# Editing a minibinder against an aromatic-ring-hydroxylating dioxygenase

Our target was an aromatic-ring-hydroxylating dioxygenase from Actinomycetes.

Target sequence: MPASTSSISSARQIENLIARYSHLVDEGDFAEFGALFENAEFVSGEVSLRGGKAIEDLISSMLVVHDDGTLRTRHITTNILIEVNEDDDSAEARSYYNILQAVPGLLPLQMVAGGRYRDRFERREGTWSFARREVTIDFTGDTRYHLKTPQDA

Starting binder sequence: MRLTQRERARLARRRLKEVFSSEEINQIFELLGEIGAENGDLSFNEKAEQIADIVNEASGENFTVEELSDVFEDFMSAF

Every structure and binding outcome here was predicted by a computer model, and none was measured.

## Isoleucine 25 to leucine, phenylalanine 29 to valine, asparagine 45 to aspartate, serine 69 to alanine

Our model suggested that these edits greatly hindered recognition of the target, so we kept the starting design. In the binder's second helix, Val29 reached the target's Leu49 and Leu58 as well as Val47, while Leu25 stayed peripheral. Asp45 and Ala69 rested on target Pro150. The binder's Phe75 lost target Leu49, which may have mattered, as may the new charge at 45, but the contacts offered no clear explanation.

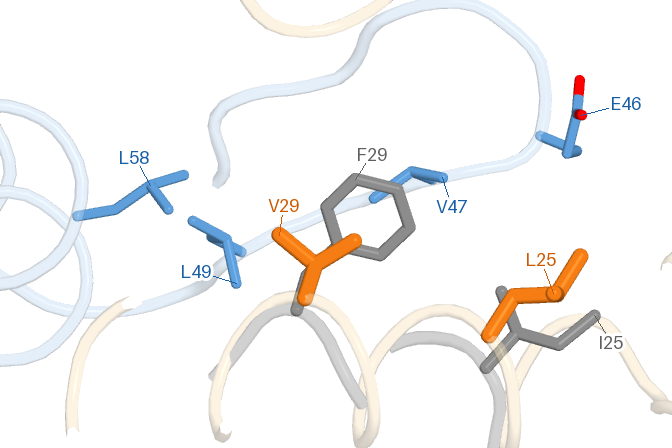
Phenylalanine 29 to valine and isoleucine 25 to leucine, with old side chains gray, new ones orange, and target Glu46, Val47, Leu49 and Leu58 blue. Dashes in these pictures mark polar contacts in a single prediction; the text follows the consensus of the predictions, so the two can differ.

## Alanine 37 to leucine, phenylalanine 79 to lysine

The predicted effect on binding, judged against the starting design, was a large reduction, and the model could not place this candidate reliably. Ala37 had rested on target Asp57, and Phe79, the binder's last residue, had sat among the target's Phe33, Phe42, Ile59 and Leu63. Burying a charged lysine in that oily pocket would probably be costly, although Leu37 may have contributed.

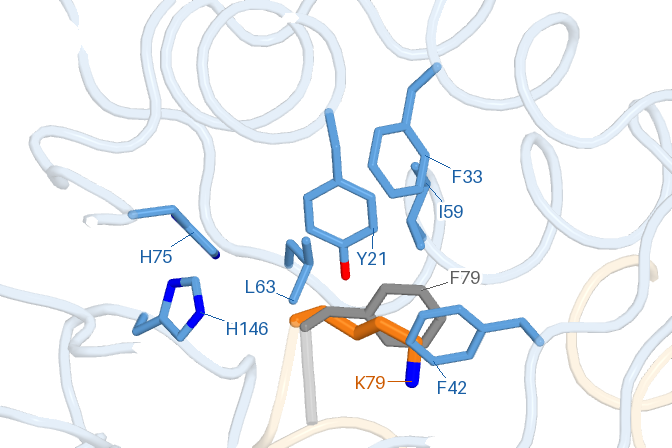
Phenylalanine 79 to lysine, with target residues including Phe33, Phe42, Ile59 and Leu63.

## Lysine 17 to histidine, phenylalanine 44 to histidine, lysine 47 to tyrosine, phenylalanine 75 to methionine

There was reason to expect that this candidate bound much more weakly than the starting design. His17 made a hydrogen bond to target Glu46 where lysine had made a salt bridge. His44 lost target Met62, and Tyr47 picked it up but gave up the bond to target Ser61. In the fourth helix, Met75 no longer reached target Leu58. Several small losses may have added up.

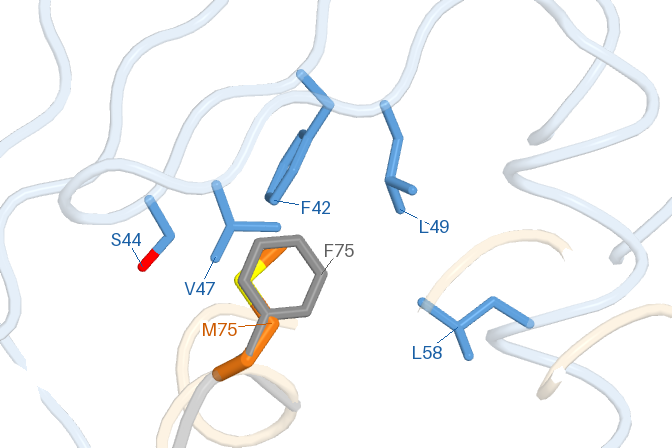
Phenylalanine 75 to methionine, with target Phe42, Ser44, Val47, Leu49 and Leu58.

## Phenylalanine 29 to valine, leucine 32 to asparagine

Predicted affinity for this pair showed an improvement over the starting design. In the second helix, Val29 kept the contact with target Val47. Asn32 lay against the target's Leu58 and Met62, as leucine had, and its amide added a hydrogen bond to target Ser61, plausibly suiting this partly polar edge. The binder's Asn45 also gained a bond to the backbone of target Pro150. We could not credit either edit alone, and both went forward in the best design so far.

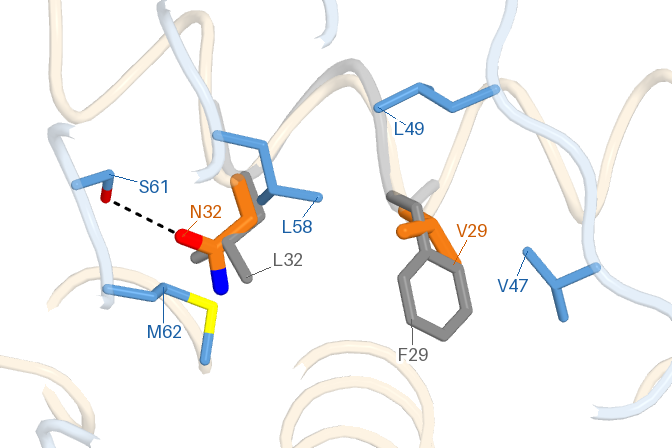
Leucine 32 to asparagine and phenylalanine 29 to valine, with target Val47, Leu58, Ser61 and Met62.

## Lysine 17 to arginine, glycine 36 to valine, lysine 47 to glutamine, aspartate 74 to asparagine

Once these edits were in, binding was expected to fall far below the best design so far. Arg17 preserved the salt bridge to target Glu46, and Asn74 remained marginal. The larger change was at target Ser61: Val36 now pressed against it, while binder positions 32 and 47 lost their hydrogen bonds to it. Perhaps a branched side chain in place of glycine crowded that polar patch.

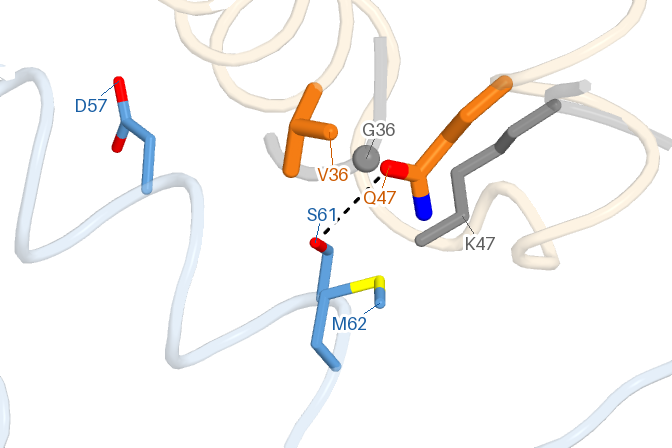
Lysine 47 to glutamine and glycine 36 to valine, with target Asp57, Ser61 and Met62.

## Valine 29 to lysine, glutamate 73 to leucine

We tried this pair, and binding dropped sharply, per the model, which found no dependable arrangement of the complex. Val29 had covered target Val47, whereas Glu73 had only skimmed the target. A charge at a hydrophobic contact was therefore the likelier cause, though that remained an inference.

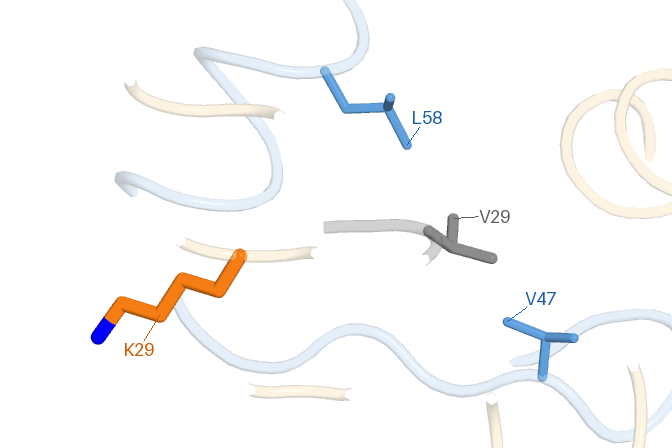
Valine 29 to lysine, laid onto the earlier design's pose, with target Val47 and Leu58.

## Arginine 13 to lysine, phenylalanine 44 to serine, asparagine 45 to tyrosine, lysine 47 to threonine

Our model suggested that these edits left recognition about the same, and they were not kept. In the third helix, little Ser44 retained only target Pro150, Tyr45 kept its packing without the hydrogen bond, and Thr47 let go of target Ser61. In the first helix, Lys13 gained a bond to the backbone of target Gly45. Either that compensated, or the lost contacts mattered less than they appeared to.

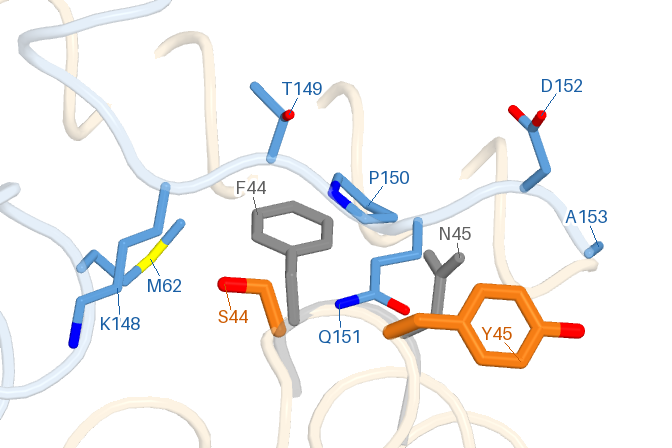
Phenylalanine 44 to serine and asparagine 45 to tyrosine, with target Met62 and Lys148 through Ala153.

## Alanine 37 to leucine, serine 77 to threonine, alanine 78 to serine, phenylalanine 79 to valine

Judged against the best design so far, the computed effect was a large reduction in binding. Leu37 stayed on target Asp57 and Thr77 met target Ile137. Ser78 bonded to target Ser44 but left target Phe42, and Val79 fell short of the target's Ile55 and Leu63. Valine was still hydrophobic, but probably too small to fill the pocket.

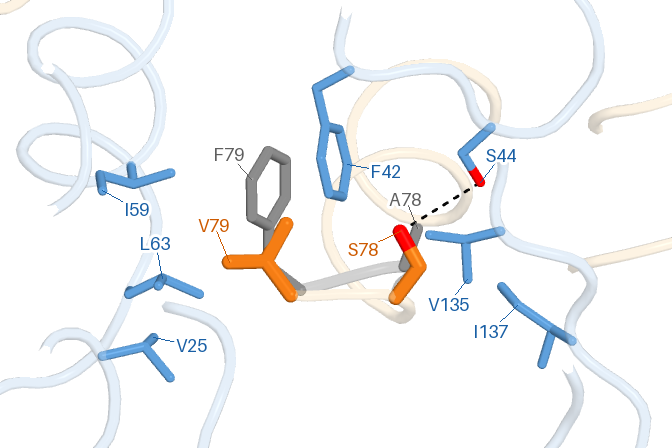
Phenylalanine 79 to valine and alanine 78 to serine, with target Phe42, Ser44, Ile59, Leu63 and Ile137.

## Asparagine 26 to aspartate, glutamate 73 to aspartate, aspartate 74 to alanine, serine 77 to aspartate

There was reason to expect much weaker binding here. Asp26 kept its hold on target Ser48, Asp73 made no lasting contact, and Ala74 met target Val47. Asp77 gained hydrogen bonds to the target's Tyr97 and Thr140, but the binder's Arg6 and Asn32 lost their own bonds to the target. Stripping water from a carboxylate is expensive, and the new bonds may not have repaid it.

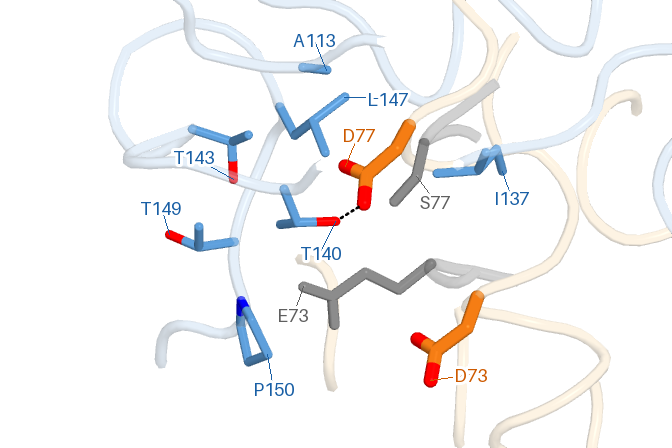
Serine 77 to aspartate and glutamate 73 to aspartate, with target Ile137, Thr140, Leu147 and Thr149.

## Arginine 13 to methionine, asparagine 26 to serine, lysine 47 to arginine, glutamate 73 to arginine

The affinity prediction was an improvement over the best design so far, and all four edits were carried forward. Glu73, in the fourth helix, had only brushed a target loop. Arg73 lay along that loop's Leu147 and Thr149 and hydrogen-bonded to its Thr143 and Lys148 backbone, as a long side chain tipped with donors can.

That looked like the main gain, though it was not isolated. Met13 also settled against target Glu46 and Ser26 against target Val47, while Arg47 kept the bond to the backbone of target Ser61.

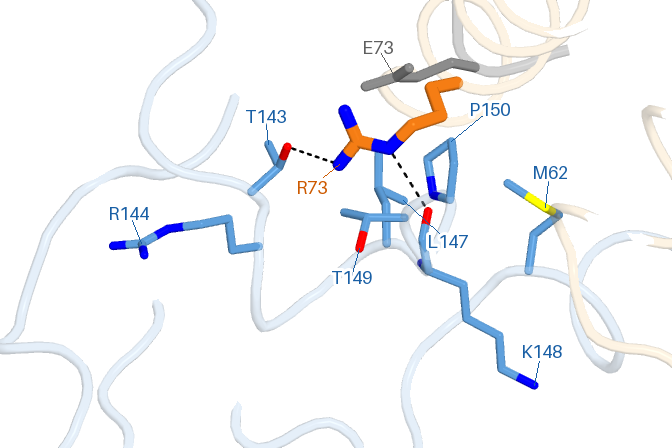
Glutamate 73 to arginine, with target residues including Thr143, Leu147, Lys148 and Thr149.

## Arginine 6 to lysine, asparagine 45 to serine, arginine 73 to glutamate, alanine 78 to valine

With this candidate, binding was expected to decrease greatly from the new best design. Restoring Glu73 removed the hydrogen bonds to the target loop, Lys6 lost the bond to the backbone of target Ile137, and Ser45 hardly reached target Pro150. Val78 kept alanine's partners, but the binder's Phe75 lost target Phe42, possibly through crowding.

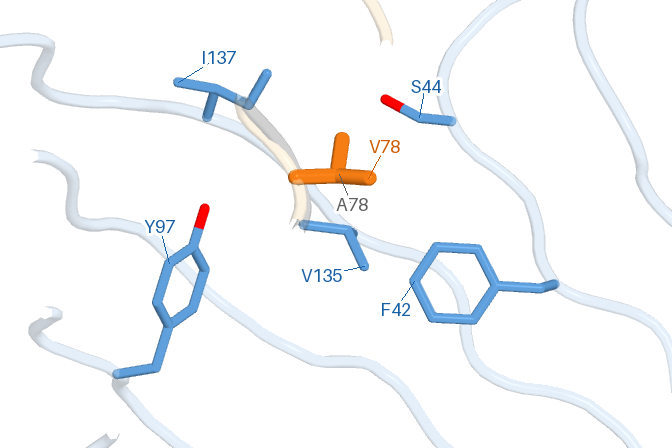
Alanine 78 to valine, with target Phe42, Ser44, Tyr97, Val135 and Ile137.

## Methionine 13 to leucine, arginine 47 to glutamate

We tried these two edits, and modelled binding fell steeply. Leu13 came away from target Glu46, and Glu47 could not donate arginine's hydrogen bond to the backbone of target Ser61. An earlier candidate with Thr47 had lost that bond without evident harm, so the reversed charge or lost packing, including that of the binder's Asn32, may have mattered more.

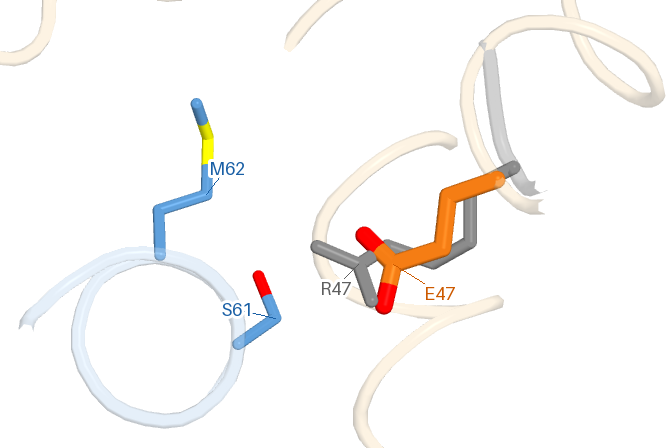
Arginine 47 to glutamate, with target Ser61 and Met62.

## Asparagine 32 to glutamine, glycine 33 to tryptophan, asparagine 45 to leucine, phenylalanine 75 to valine

Our model suggested that this set severely hindered recognition. Phe75 had spanned the target's Phe42, Ser44, Val47, Leu49 and Leu58, and Val75 retained only Val47 of those. Bulky Trp33 covered part of that surface, while Gln32 disengaged and Leu45 just grazed target Pro150. A ring supplied from the second helix apparently could not make up for these losses.

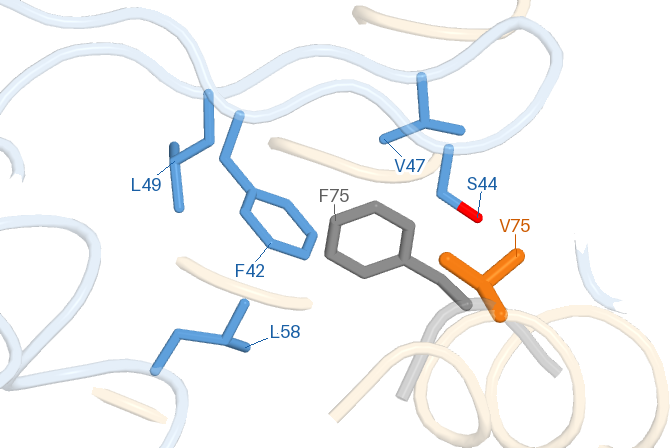
Phenylalanine 75 to valine, with target Phe42, Ser44, Val47, Leu49 and Leu58.

## Valine 29 to isoleucine, glycine 33 to alanine, asparagine 45 to aspartate, arginine 73 to leucine

The predicted effect, against the best design so far, was a large reduction in binding. Ile29 and Asp45 kept their partners, and Ala33 gained the target's Asp57 and Leu58. Leu73, with no side-chain donors, held only target Thr149. Losing the loop hydrogen bonds was a plausible cause, though contacts also shifted at the binder's Arg6, Met13 and Asn32.

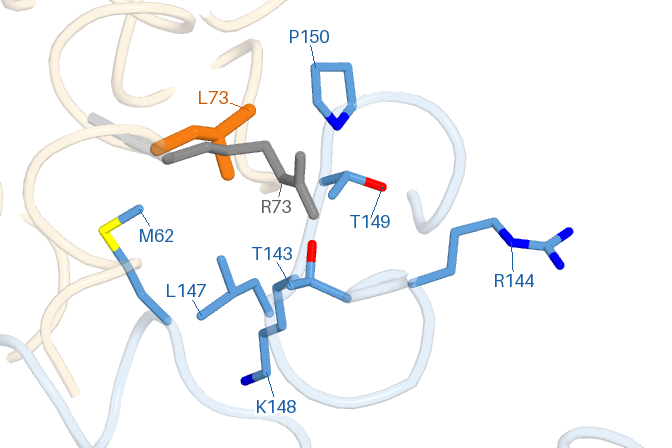
Arginine 73 to leucine, with target residues including Thr143, Leu147, Lys148 and Thr149.

## Lysine 17 to arginine, serine 22 to valine, serine 26 to methionine, serine 77 to glycine

We had reason to expect that these edits made binding far weaker. Arg17 kept the salt bridge to target Glu46, but Val22 lost serine's hydrogen bond to it. Met26 spread along a target strand and gave up the bond to its Ser48 backbone. Gly77 loosened contact with target Ile137 and may have destabilized the fourth helix. The added packing seemingly did not cover these costs.

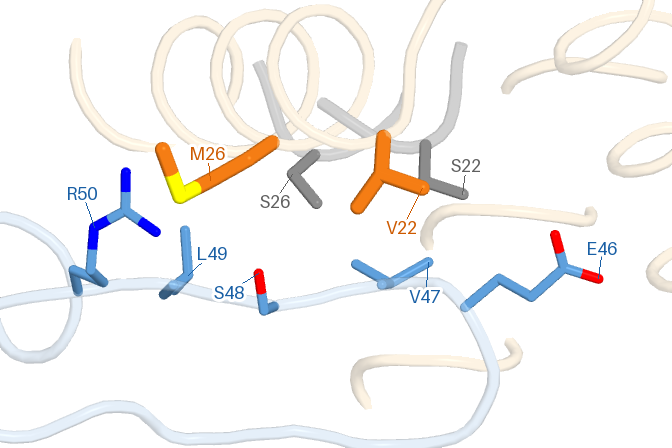
Serine 26 to methionine and serine 22 to valine, with target Glu46 through Arg50.

## Aspartate 41 to glutamate, phenylalanine 44 to leucine

With this pair in place, binding was expected to stay about level with the best design so far, which we retained. Glu41, in a binder loop, scarcely met the target. Leu44 lost the target's Lys148 and Thr149 but formed backbone hydrogen bonds with its Pro150 and Asp152, while the binder's Arg73 lost target Thr143 and Thr149. This looked like an even trade along the same loop.

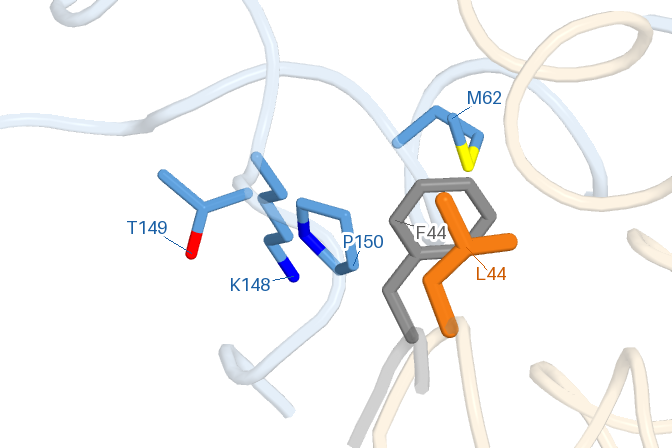
Phenylalanine 44 to leucine, with target Met62, Lys148, Thr149 and Pro150.

## Arginine 2 to asparagine, glutamate 49 to lysine

We tried these edits, and binding held roughly steady, per the model, so neither was kept. Neither binder position made a lasting contact with the target before or after, which probably explained why changing their charges mattered so little.

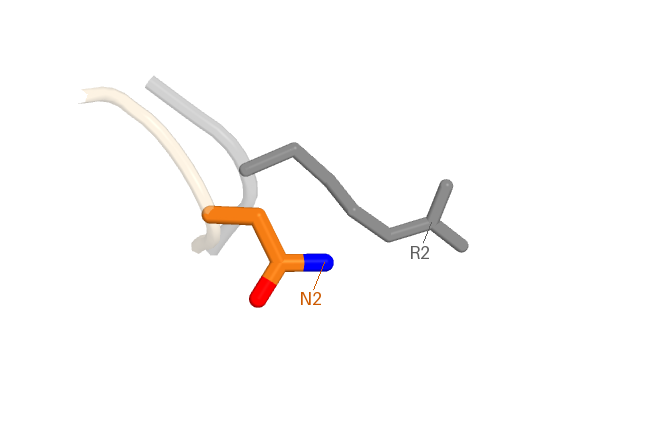
Arginine 2 to asparagine, with no target residue near enough to be drawn.

## Alanine 37 to asparagine, phenylalanine 75 to leucine

Our model suggested that this pair strongly hindered recognition. Asn37 still rested on target Asp57, but Leu75 kept only target Val47 from the broad patch the ring had covered, and the binder's Asn32 lost its packing. Like methionine and valine, leucine seemed a poor substitute for a wide, flat side chain, although each had come with other edits.

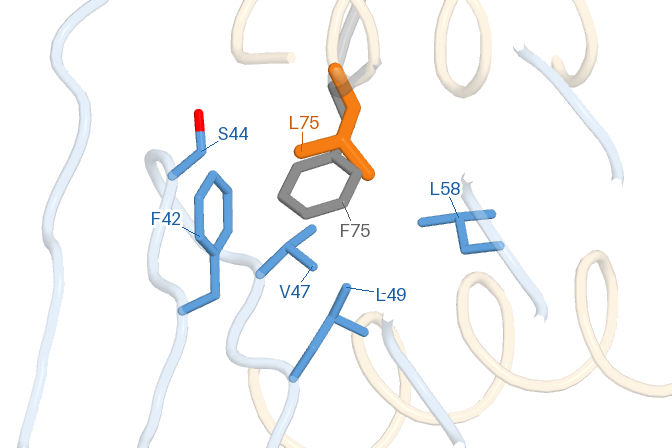
Phenylalanine 75 to leucine, with target Phe42, Ser44, Val47, Leu49 and Leu58.

## The edits carried forward

The best design overall was the tenth candidate, predicted to bind far better than the start, with a confidently modelled interface. It combined phenylalanine 29 to valine and leucine 32 to asparagine with arginine 13 to methionine, asparagine 26 to serine, lysine 47 to arginine and glutamate 73 to arginine.

Final binder sequence: MRLTQRERARLAMRRLKEVFSSEEISQIVELNGEIGAENGDLSFNERAEQIADIVNEASGENFTVEELSDVFRDFMSAF

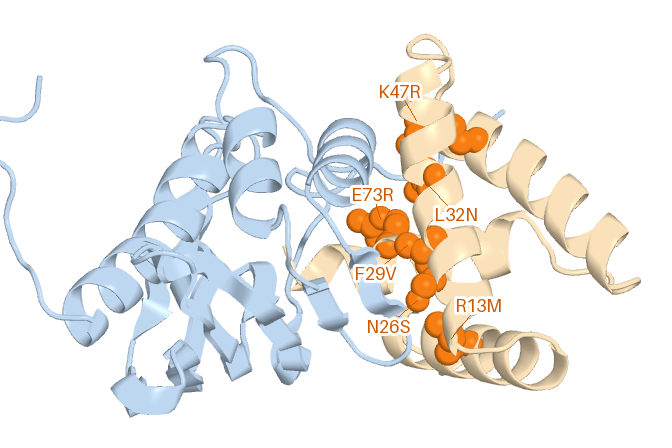
The whole final complex, with the target pale blue, the binder pale orange, and side chains that differ from the start as orange spheres.

So what did this target want? Remembering that edits always came in groups, we saw the predictions favor a hydrophobic end to the binder: aromatic rings at 75 and 79, methionine at 76 and a small alanine at 78, covering the target's Phe42, Leu58, Ile59 and Leu63.

Around that core, they favored hydrogen-bond donors: Arg73 for the target loop from Thr143 to Thr149, Arg6 for the backbone of target Ile137, Lys17 and Ser22 for target Glu46, Ser26 for target Ser48, and arginine or lysine at 47 for target Ser61. Val29 and Asn32 together suited the second helix, while binder positions 2, 41, 44 and 49 appeared more tolerant.

The predictions argued against replacing either ring with an aliphatic side chain, putting lysine at 29 or 79, or placing acids at 47, 73 or 77. Several candidates gained contacts and were still predicted to bind far worse, so new contacts were no reliable substitute for those already in place.